# A Nanobody Against the Spo0A C-Terminal Domain

A leucine just beyond the target's last helix sits at the centre of this site, touched by side chains from each of the nanobody's binding loops (CDRs). The target is a bacterial protein containing the C-terminal domain of sporulation initiation factor Spo0A.

Target sequence: METWHDGEKLLSDIYDLLYRLGLTANYTGFFRISYAIFLSVENPQRLALVTKWLYPEVAKHYGTTWQAVERNIRAAVTLIWNHRSPLLPELFGVPLPPKPRNAQFLAVVAGYFSLSPVA

Starting nanobody: QVQLVESGGGLVQAGDSLRLSCAASGRTFDIYAMGWFRQALGKEREFVAVISATGYSTYYTDSVKGRFTISRDNAKNTVYLQMNSLKPEDTAVYYCARLRRAYSGGSVRDPSYYYWGQGTQVTVSS

Structure prediction before any mutation:
Amino acid sequence: METWHDGEKLLSDIYDLLYRLGLTANYTGFFRISYAIFLSVENPQRLALVTKWLYPEVAKHYGTTWQAVERNIRAAVTLIWNHRSPLLPELFGVPLPPKPRNAQFLAVVAGYFSLSPVA
Amino acid sequence: QVQLVESGGGLVQAGDSLRLSCAASGRTFDIYAMGWFRQALGKEREFVAVISATGYSTYYTDSVKGRFTISRDNAKNTVYLQMNSLKPEDTAVYYCARLRRAYSGGSVRDPSYYYWGQGTQVTVSS
Repeated sequence: METWHDGEKLLSDIYDLLYRLGLTANYTGFFRISYAIFLSVENPQRLALVTKWLYPEVAKHYGTTWQAVERNIRAAVTLIWNHRSPLLPELFGVPLPPKPRNAQFLAVVAGYFSLSPVA
Repeated sequence: QVQLVESGGGLVQAGDSLRLSCAASGRTFDIYAMGWFRQALGKEREFVAVISATGYSTYYTDSVKGRFTISRDNAKNTVYLQMNSLKPEDTAVYYCARLRRAYSGGSVRDPSYYYWGQGTQVTVSS
């Protein structure tokens, strides 16, 4: 019997959140950004090392380059910001700030799932 | 606008169990973390438990770990606190709480980040 750490449930919840932010599975990078978020929830230290750890790990999983992963995530964040879901200010603040860098976007979304009892 | 209504409090004996419920109004319950705080007579309100919007993460104050379980049912807009092995020290008014924002960059133990219910009294006699 799986615990609340079930990776399939976390991925499913990540997909649902991204869908509500305006990103769909038709976007080629959907699963790559989802997996990046998943890895960031599992070990937040990956976010301190995006080009040396996070992106290469995603790239290995999908048979691509870390540079392609970076571009996929950047494009996904742009699509999300252009979509302007009502949920977006709830996550990123009011008024809605400018489009964040990849690592900043990933940190906010990963924090939505993990919650920190200490700031 | 959110409204939070607690129920399930009462007078019980040490060692008993109680289940608190909190019904939340509003269309966006499922994107907010929910928590329980408590306030004993003469003391400040203290953090008990919090659950993330999807239920992926839960956190408890040390004195209730292993005895209390927070859960939620997003289809019913409800959060629960199952309290087992109750002690006289658990006697307090228990408050349901919702985070003011869908994401908190600060401590979820800080009462200032929450909207509050009216509270329900739990009294545990020895």

All structures and binding effects here are computed predictions, not measurements. Numbering is sequential along each chain and follows no antibody scheme.

That leucine is target Leu115. At the start, CDR1 meets target Arg20, Leu87 and Glu90, CDR2 spans the target's N-terminal region and the end of its last helix, and CDR3 rests against that helix. Each design is compared with the reference, the best binder so far.

## The loops around the target's last helix

Against the starting reference, Tyr56Trp + Ser57Asn likely loses on binding, by a wide margin. In CDR2, Tyr56 lies against target Trp4, Leu10 and Val41, while Ser57 hydrogen-bonds to the backbone of target Phe113 and Ser114. Both replacements are larger and may crowd this spot, but the variant cannot be placed reliably, so the cause stays open.

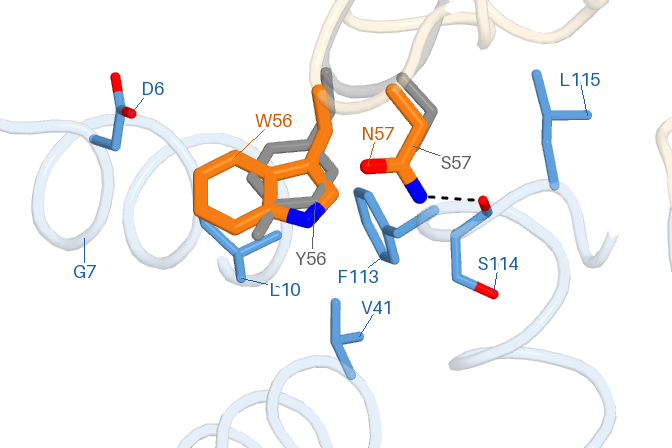
Tyr56Trp + Ser57Asn near target Leu10, Val41 and Phe113, with old side chains gray, new ones orange and target residues blue. Throughout, dashed lines are the polar contacts of just the one model drawn; the text counts only contacts that most of the models share.

Applied to this binder, Tyr103Ser + Tyr113Asn is predicted to benefit binding. In CDR3, Tyr103 leans on target Val108 and Gly111. Serine nestles against target Val108 and Tyr112 and hydrogen-bonds to their backbone, while binder Ser104 gains contact with target Leu115. A short hydroxyl side chain may suit this helix face better than a ring. Binder position 113 has no lasting contact before or after, so serine is the likelier contributor, though it is not tested alone. This design becomes the reference.

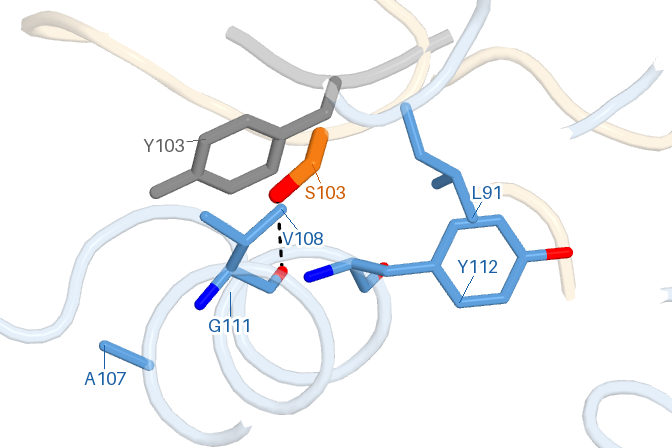
Tyr103Ser beside target Val108, Gly111 and Tyr112.

Where Tyr32Arg + Ser57Gln is made, predicted affinity falls steeply. In the reference, Tyr32 of CDR1 hydrogen-bonds to target Glu90, and Ser57 to the backbone of target Phe113. Arginine might seem a natural partner for glutamate, but no dependable complex emerges to show what either new side chain does.

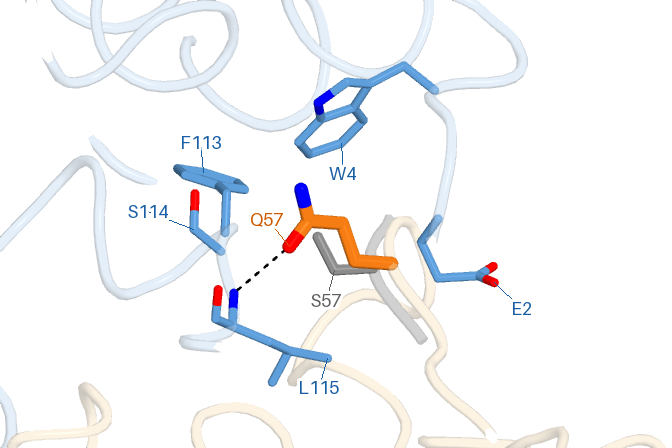
Ser57Gln near target Trp4, Phe113 and Ser114.

Here is what Ile51Met does to this binder: it raises computed affinity. This CDR2 residue only grazes target Leu115, as either isoleucine or methionine, so the contacts do not explain the gain. An unbranched side chain might settle the loop differently. Met51 is carried forward.

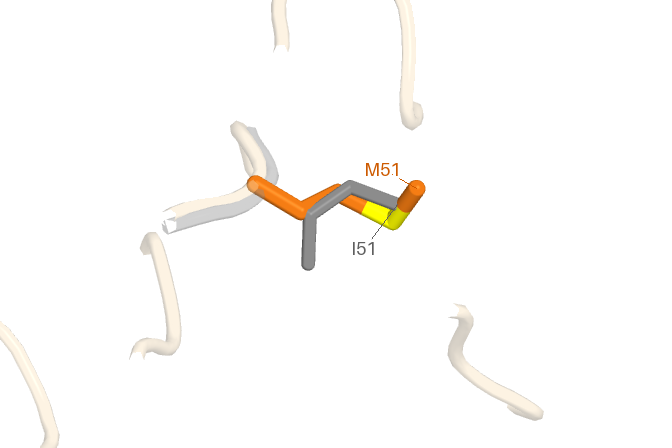
Ile51Met, with no target residue close enough to draw.

What Tyr56Leu does, in the model, is greatly reduce binding. In the current reference, the tyrosine touches target His5, Leu10 and Val41, and its backbone hydrogen-bonds to His5. Leucine meets target Trp4, Lys9 and Leu10 but misses Val41. Binder Ser57 and Tyr59 also lose their bonds to the target Ser114 backbone, and Ser104 leaves target Leu115. The ring probably positions its neighbours in a way that hydrophobicity alone cannot, and Tyr56 stays.

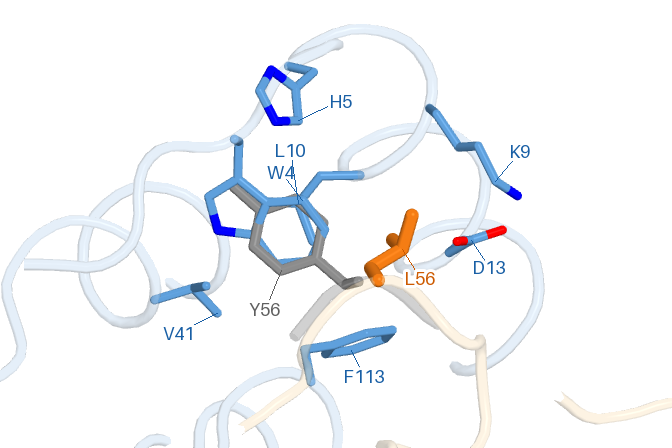
Tyr56Leu among target Trp4, His5, Lys9, Leu10 and Val41.

For Ser57Gly + Gly105Ile, the predicted call is enhanced binding. Ser57 bonds to the backbone of target Phe113 and Ser114, whereas glycine pairs with Phe113 backbone to backbone. Lacking a side chain may let CDR2 sit more snugly at the helix end. Binder Thr54 gains a bond from its backbone to target Lys9, Tyr56 reaches target Ser114, and Ala102 meets target Glu90, although Thr54 leaves target Tyr112 and Tyr59 leaves target Leu115. Position 105 in CDR3 has no persistent contact either way, but an indirect effect is possible. Both substitutions enter the reference.

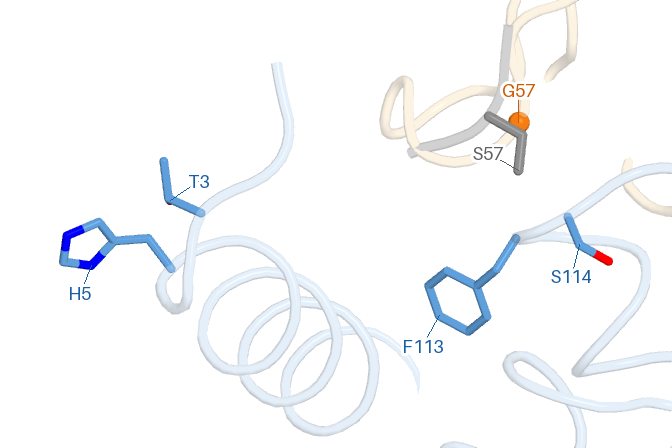
Ser57Gly beside target Phe113 and Ser114.

## CDR2 along the target's backbone and first helix

Against this reference, Tyr59Met likely loses on binding. The tyrosine hydrogen-bonds to the target Ser114 backbone and rests on target Pro117, a common pairing of aromatic ring and proline. Methionine, with neither hydroxyl nor ring, touches target Met1 and Leu115 instead. Binder Ser104 gains bonds to target Gly111, apparently too little to compensate, and Tyr59 stays.

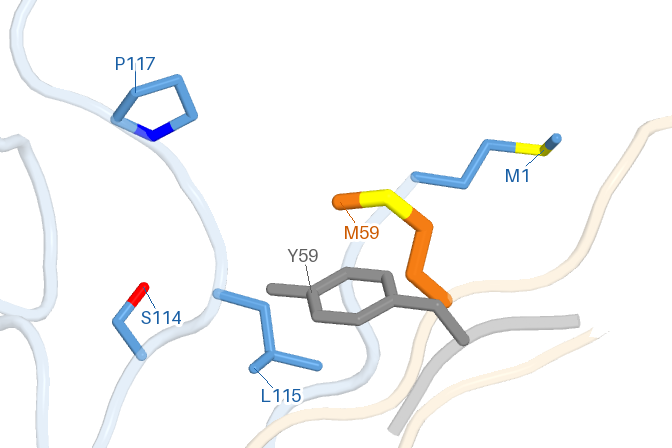
Tyr59Met near target Met1, Ser114, Leu115 and Pro117.

Ser52Asn + Gly57Ser is predicted to be detrimental to binding. Binder Ser52 bonds to the backbone of target Phe113, and the longer asparagine bonds to that of Tyr112 instead. The restored Ser57 recovers its earlier bonds but gives up glycine's backbone pairing. Binder Thr54 loses contact with target Phe113, and Tyr56 with target Ser114. The loop's fit may matter more than added polar groups, and neither substitution is kept.

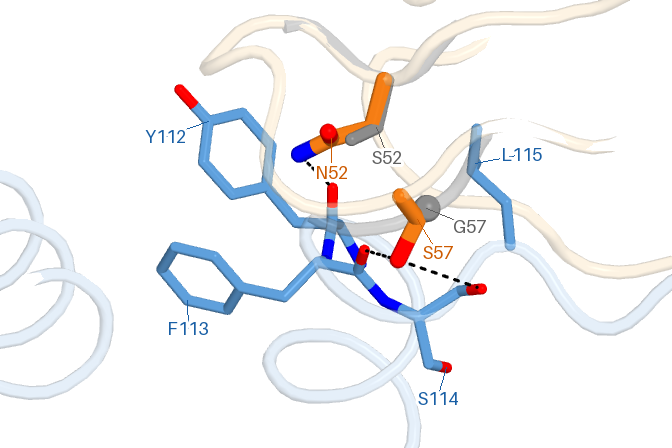
Ser52Asn + Gly57Ser along target Tyr112, Phe113, Ser114 and Leu115.

With Asp30Glu + Tyr59Leu, expected affinity slips. Asp30 in CDR1 forms a salt bridge with target Arg20, which glutamate only brushes despite carrying the same charge. Leu59 gives up tyrosine's contacts with target Ser114 and Pro117 and scarcely reaches Leu115. Either loss could account for the result.

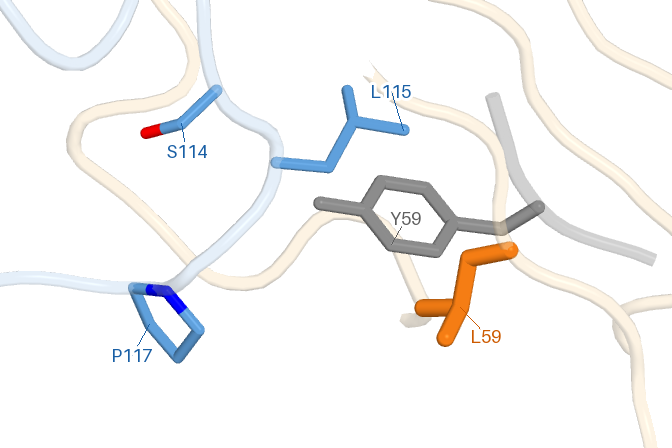
Tyr59Leu near target Ser114, Leu115 and Pro117.

Here is the modelled effect of Thr54Asp: it lowers affinity sharply. Like threonine, aspartate sits against target Asp13 and Phe113 and bonds through its backbone to target Lys9. It also puts a negative charge beside Asp13, so repulsion is the likely cause. Nearby, binder Ser52 loses its bond to target Phe113.

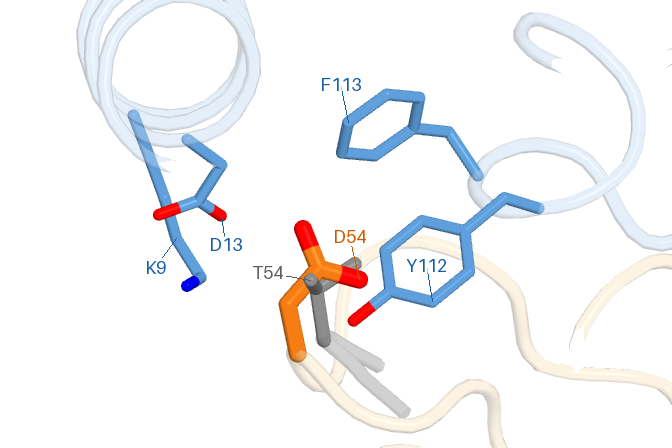
Thr54Asp beside target Lys9, Asp13 and Phe113.

## CDR3 and the surface around target Glu90 and Leu91

What Leu99Arg + Ser103Tyr is expected to do is reduce binding severely. Binder Leu99 only skims target Leu115, and arginine finds no stable partner. Tyr103 touches target Leu91 and Val108 but lacks serine's bonds to the helix backbone, and neighbouring Ala102 loses its backbone pairing with target Glu90. This fits a preference for serine at 103, although the new charge at 99 may also cost something.

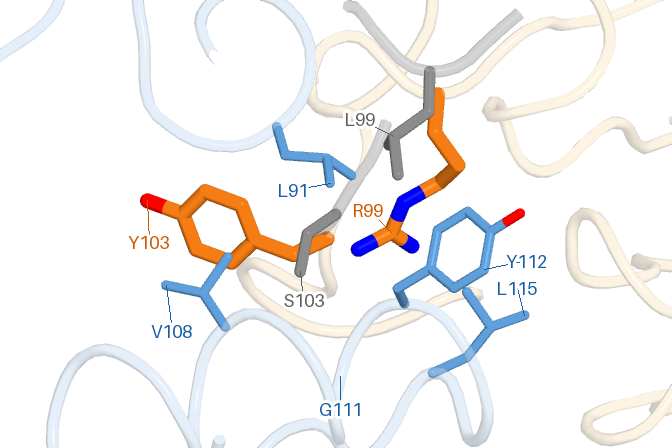
Leu99Arg + Ser103Tyr with target Leu91, Val108, Tyr112 and Leu115.

For Tyr32Lys + Ala102Asp, the predicted call is much weaker binding. Both original residues hydrogen-bond to target Glu90, and Ala102 also fits against Glu90 and Leu91. The variant has no trustworthy bound arrangement, so repulsion between binder Asp102 and target Glu90 is only a hypothesis, as is a cost from removing the tyrosine.

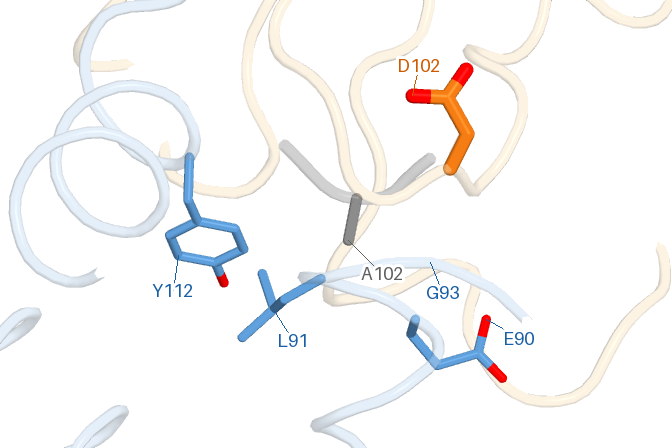
Ala102Asp near target Glu90 and Leu91, with the variant laid onto the earlier design's pose.

Against the reference, Ser103Tyr + Arg109Pro likely loses heavily on binding. The ring spreads across target Leu91, Val108, Gly111 and Tyr112, again without serine's hydrogen bonds. Proline removes binder Arg109's contact with target Val118 and may constrain CDR3. Both returns to Tyr103 fare badly, which is suggestive, but neither isolates it.

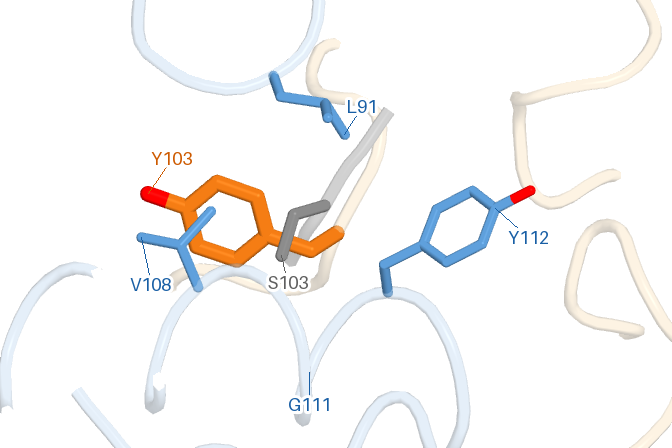
Ser103Tyr against target Leu91, Val108, Gly111 and Tyr112.

Applied to this binder, Arg101Met is predicted to be about neutral for binding. Arginine lightly touches the target from Glu90 to Gly93. Methionine settles on target Phe92 and Gly93, while binder Thr54 loses its bond to target Lys9. These changes may cancel or simply matter little, and the reference keeps Arg101.

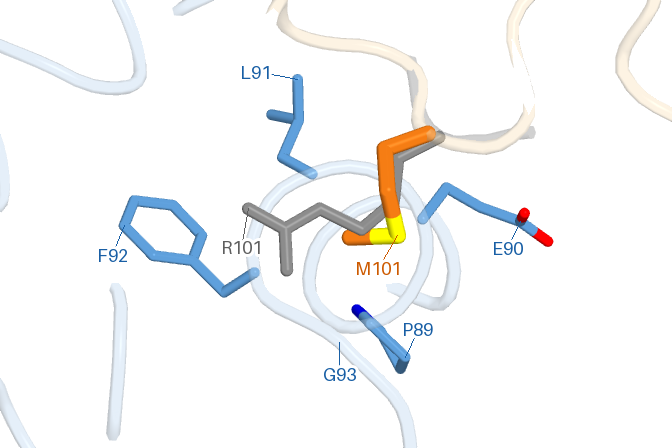
Arg101Met beside target Glu90, Leu91, Phe92 and Gly93.

## Around target Phe113 and the C-terminal tail

Where Thr54Ser + Gly57Thr is made, computed affinity drops a long way. Without threonine's methyl group, Ser54 keeps contact with target Phe113 but loses Asp13 and Lys9. Thr57 touches target Ser114 and bonds to the Phe113 backbone, though no longer through its own backbone. Binder Ser52, Tyr56 and Tyr59 also shed contacts, suggesting that the pair unsettles much of CDR2.

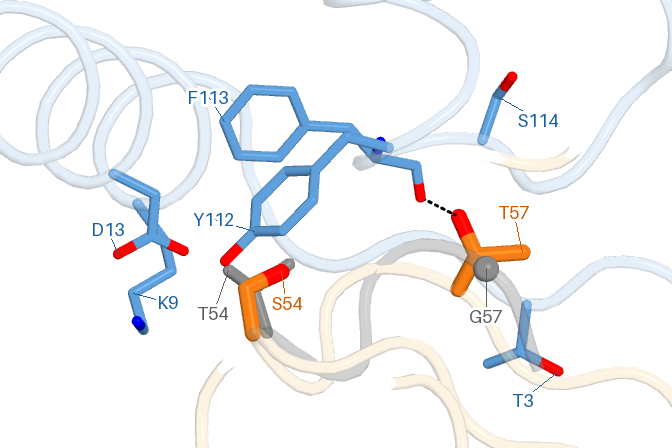
Thr54Ser + Gly57Thr near target Lys9, Asp13, Phe113 and Ser114.

Here is what Ser107Gly does: it leaves predicted affinity essentially unchanged. This CDR3 serine hardly reaches target Val118, and glycine makes no regular contact, so there is probably little to lose. Binder Arg101 gains contact with target Leu91, but the reference stands.

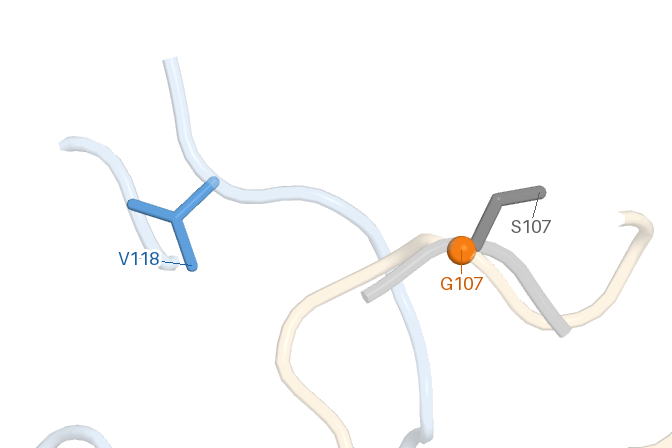
Ser107Gly near target Val118.

What Tyr59Asn + Arg101Phe does, by prediction, is weaken binding greatly. Asparagine can form hydrogen bonds but seems too short to reach tyrosine's partners, target Ser114 and Pro117. Phe101 merely grazes target Glu90, and binder Ala33 loses contact with target Leu115. The result agrees with the other replacements of Tyr59, though Phe101 may add to the damage.

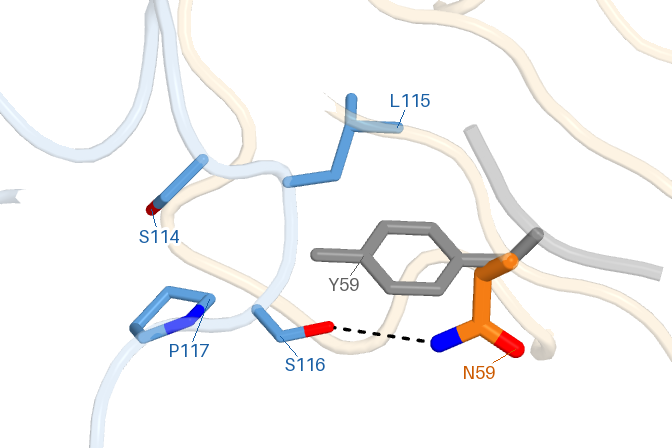
Tyr59Asn near target Ser114, Leu115 and Pro117.

For Thr54Asp + Gly57Leu, the predicted call is a large loss of binding. Asp54 again faces the like charge of target Asp13. Leu57 finds contacts with target Glu2, Trp4, Ser114 and Leu115 but forfeits the backbone pairing with Phe113. Binder Ser52 loses its bond to that residue too, and Tyr56 shifts from target Leu10 toward Trp4 and Lys9. The new contacts probably reflect a displaced loop.

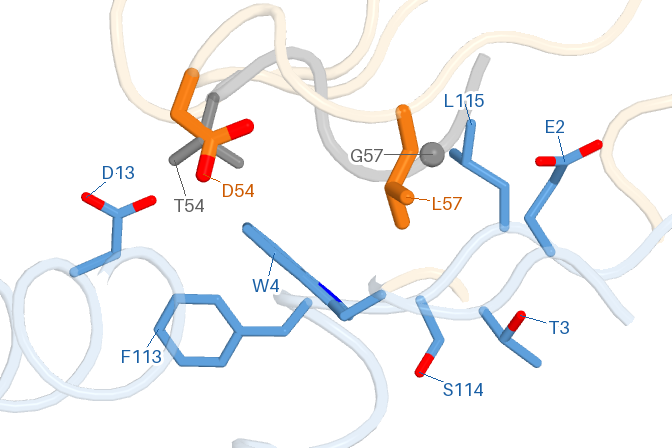
Thr54Asp + Gly57Leu near target Trp4, Asp13 and Phe113, with the old binder laid onto the new pose.

## The whole interface

The best design overall carries Ile51Met + Ser57Gly + Tyr103Ser + Gly105Ile + Tyr113Asn. It is predicted to bind far better than the start, and its interface is modelled with confidence.

Final nanobody: QVQLVESGGGLVQAGDSLRLSCAASGRTFDIYAMGWFRQALGKEREFVAVMSATGYGTYYTDSVKGRFTISRDNAKNTVYLQMNSLKPEDTAVYYCARLRRASSIGSVRDPSNYYWGQGTQVTVSS

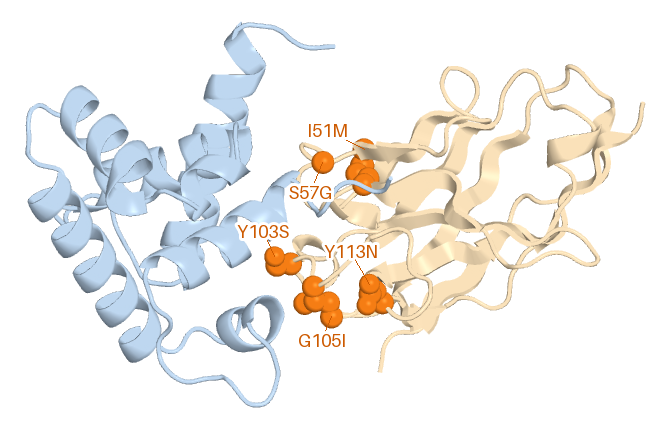
The final complex, with the target pale blue, the binder pale orange and side chains that differ from the start as orange spheres.

The predictions favor a binder that surrounds target Leu115 with compact side chains (Ala33, Val50, Ser52, Ser104 and Val108) and hydrogen-bonds to the backbone at the end of the adjoining helix. Binder Ser52, Gly57 and Ser103 supply such bonds, and small residues appear preferred there, although that evidence comes from paired substitutions.

Single substitutions support tyrosine at binder position 56, against target Leu10 and Val41, and at 59, reaching target Ser114 and Pro117. They also support methionine at 51, for unclear reasons, and uncharged threonine over aspartate at 54. In CDR1, the favored design keeps Asp30 paired with target Arg20 and Tyr32 with target Glu90. Binder positions 101 and 107 tolerate methionine and glycine, respectively.

The predictions argue against negative charge beside target Asp13, and possibly Glu90, against bulk at binder positions 57 and 103, and against trading hydrogen bonds to the target's backbone for extra side-chain packing.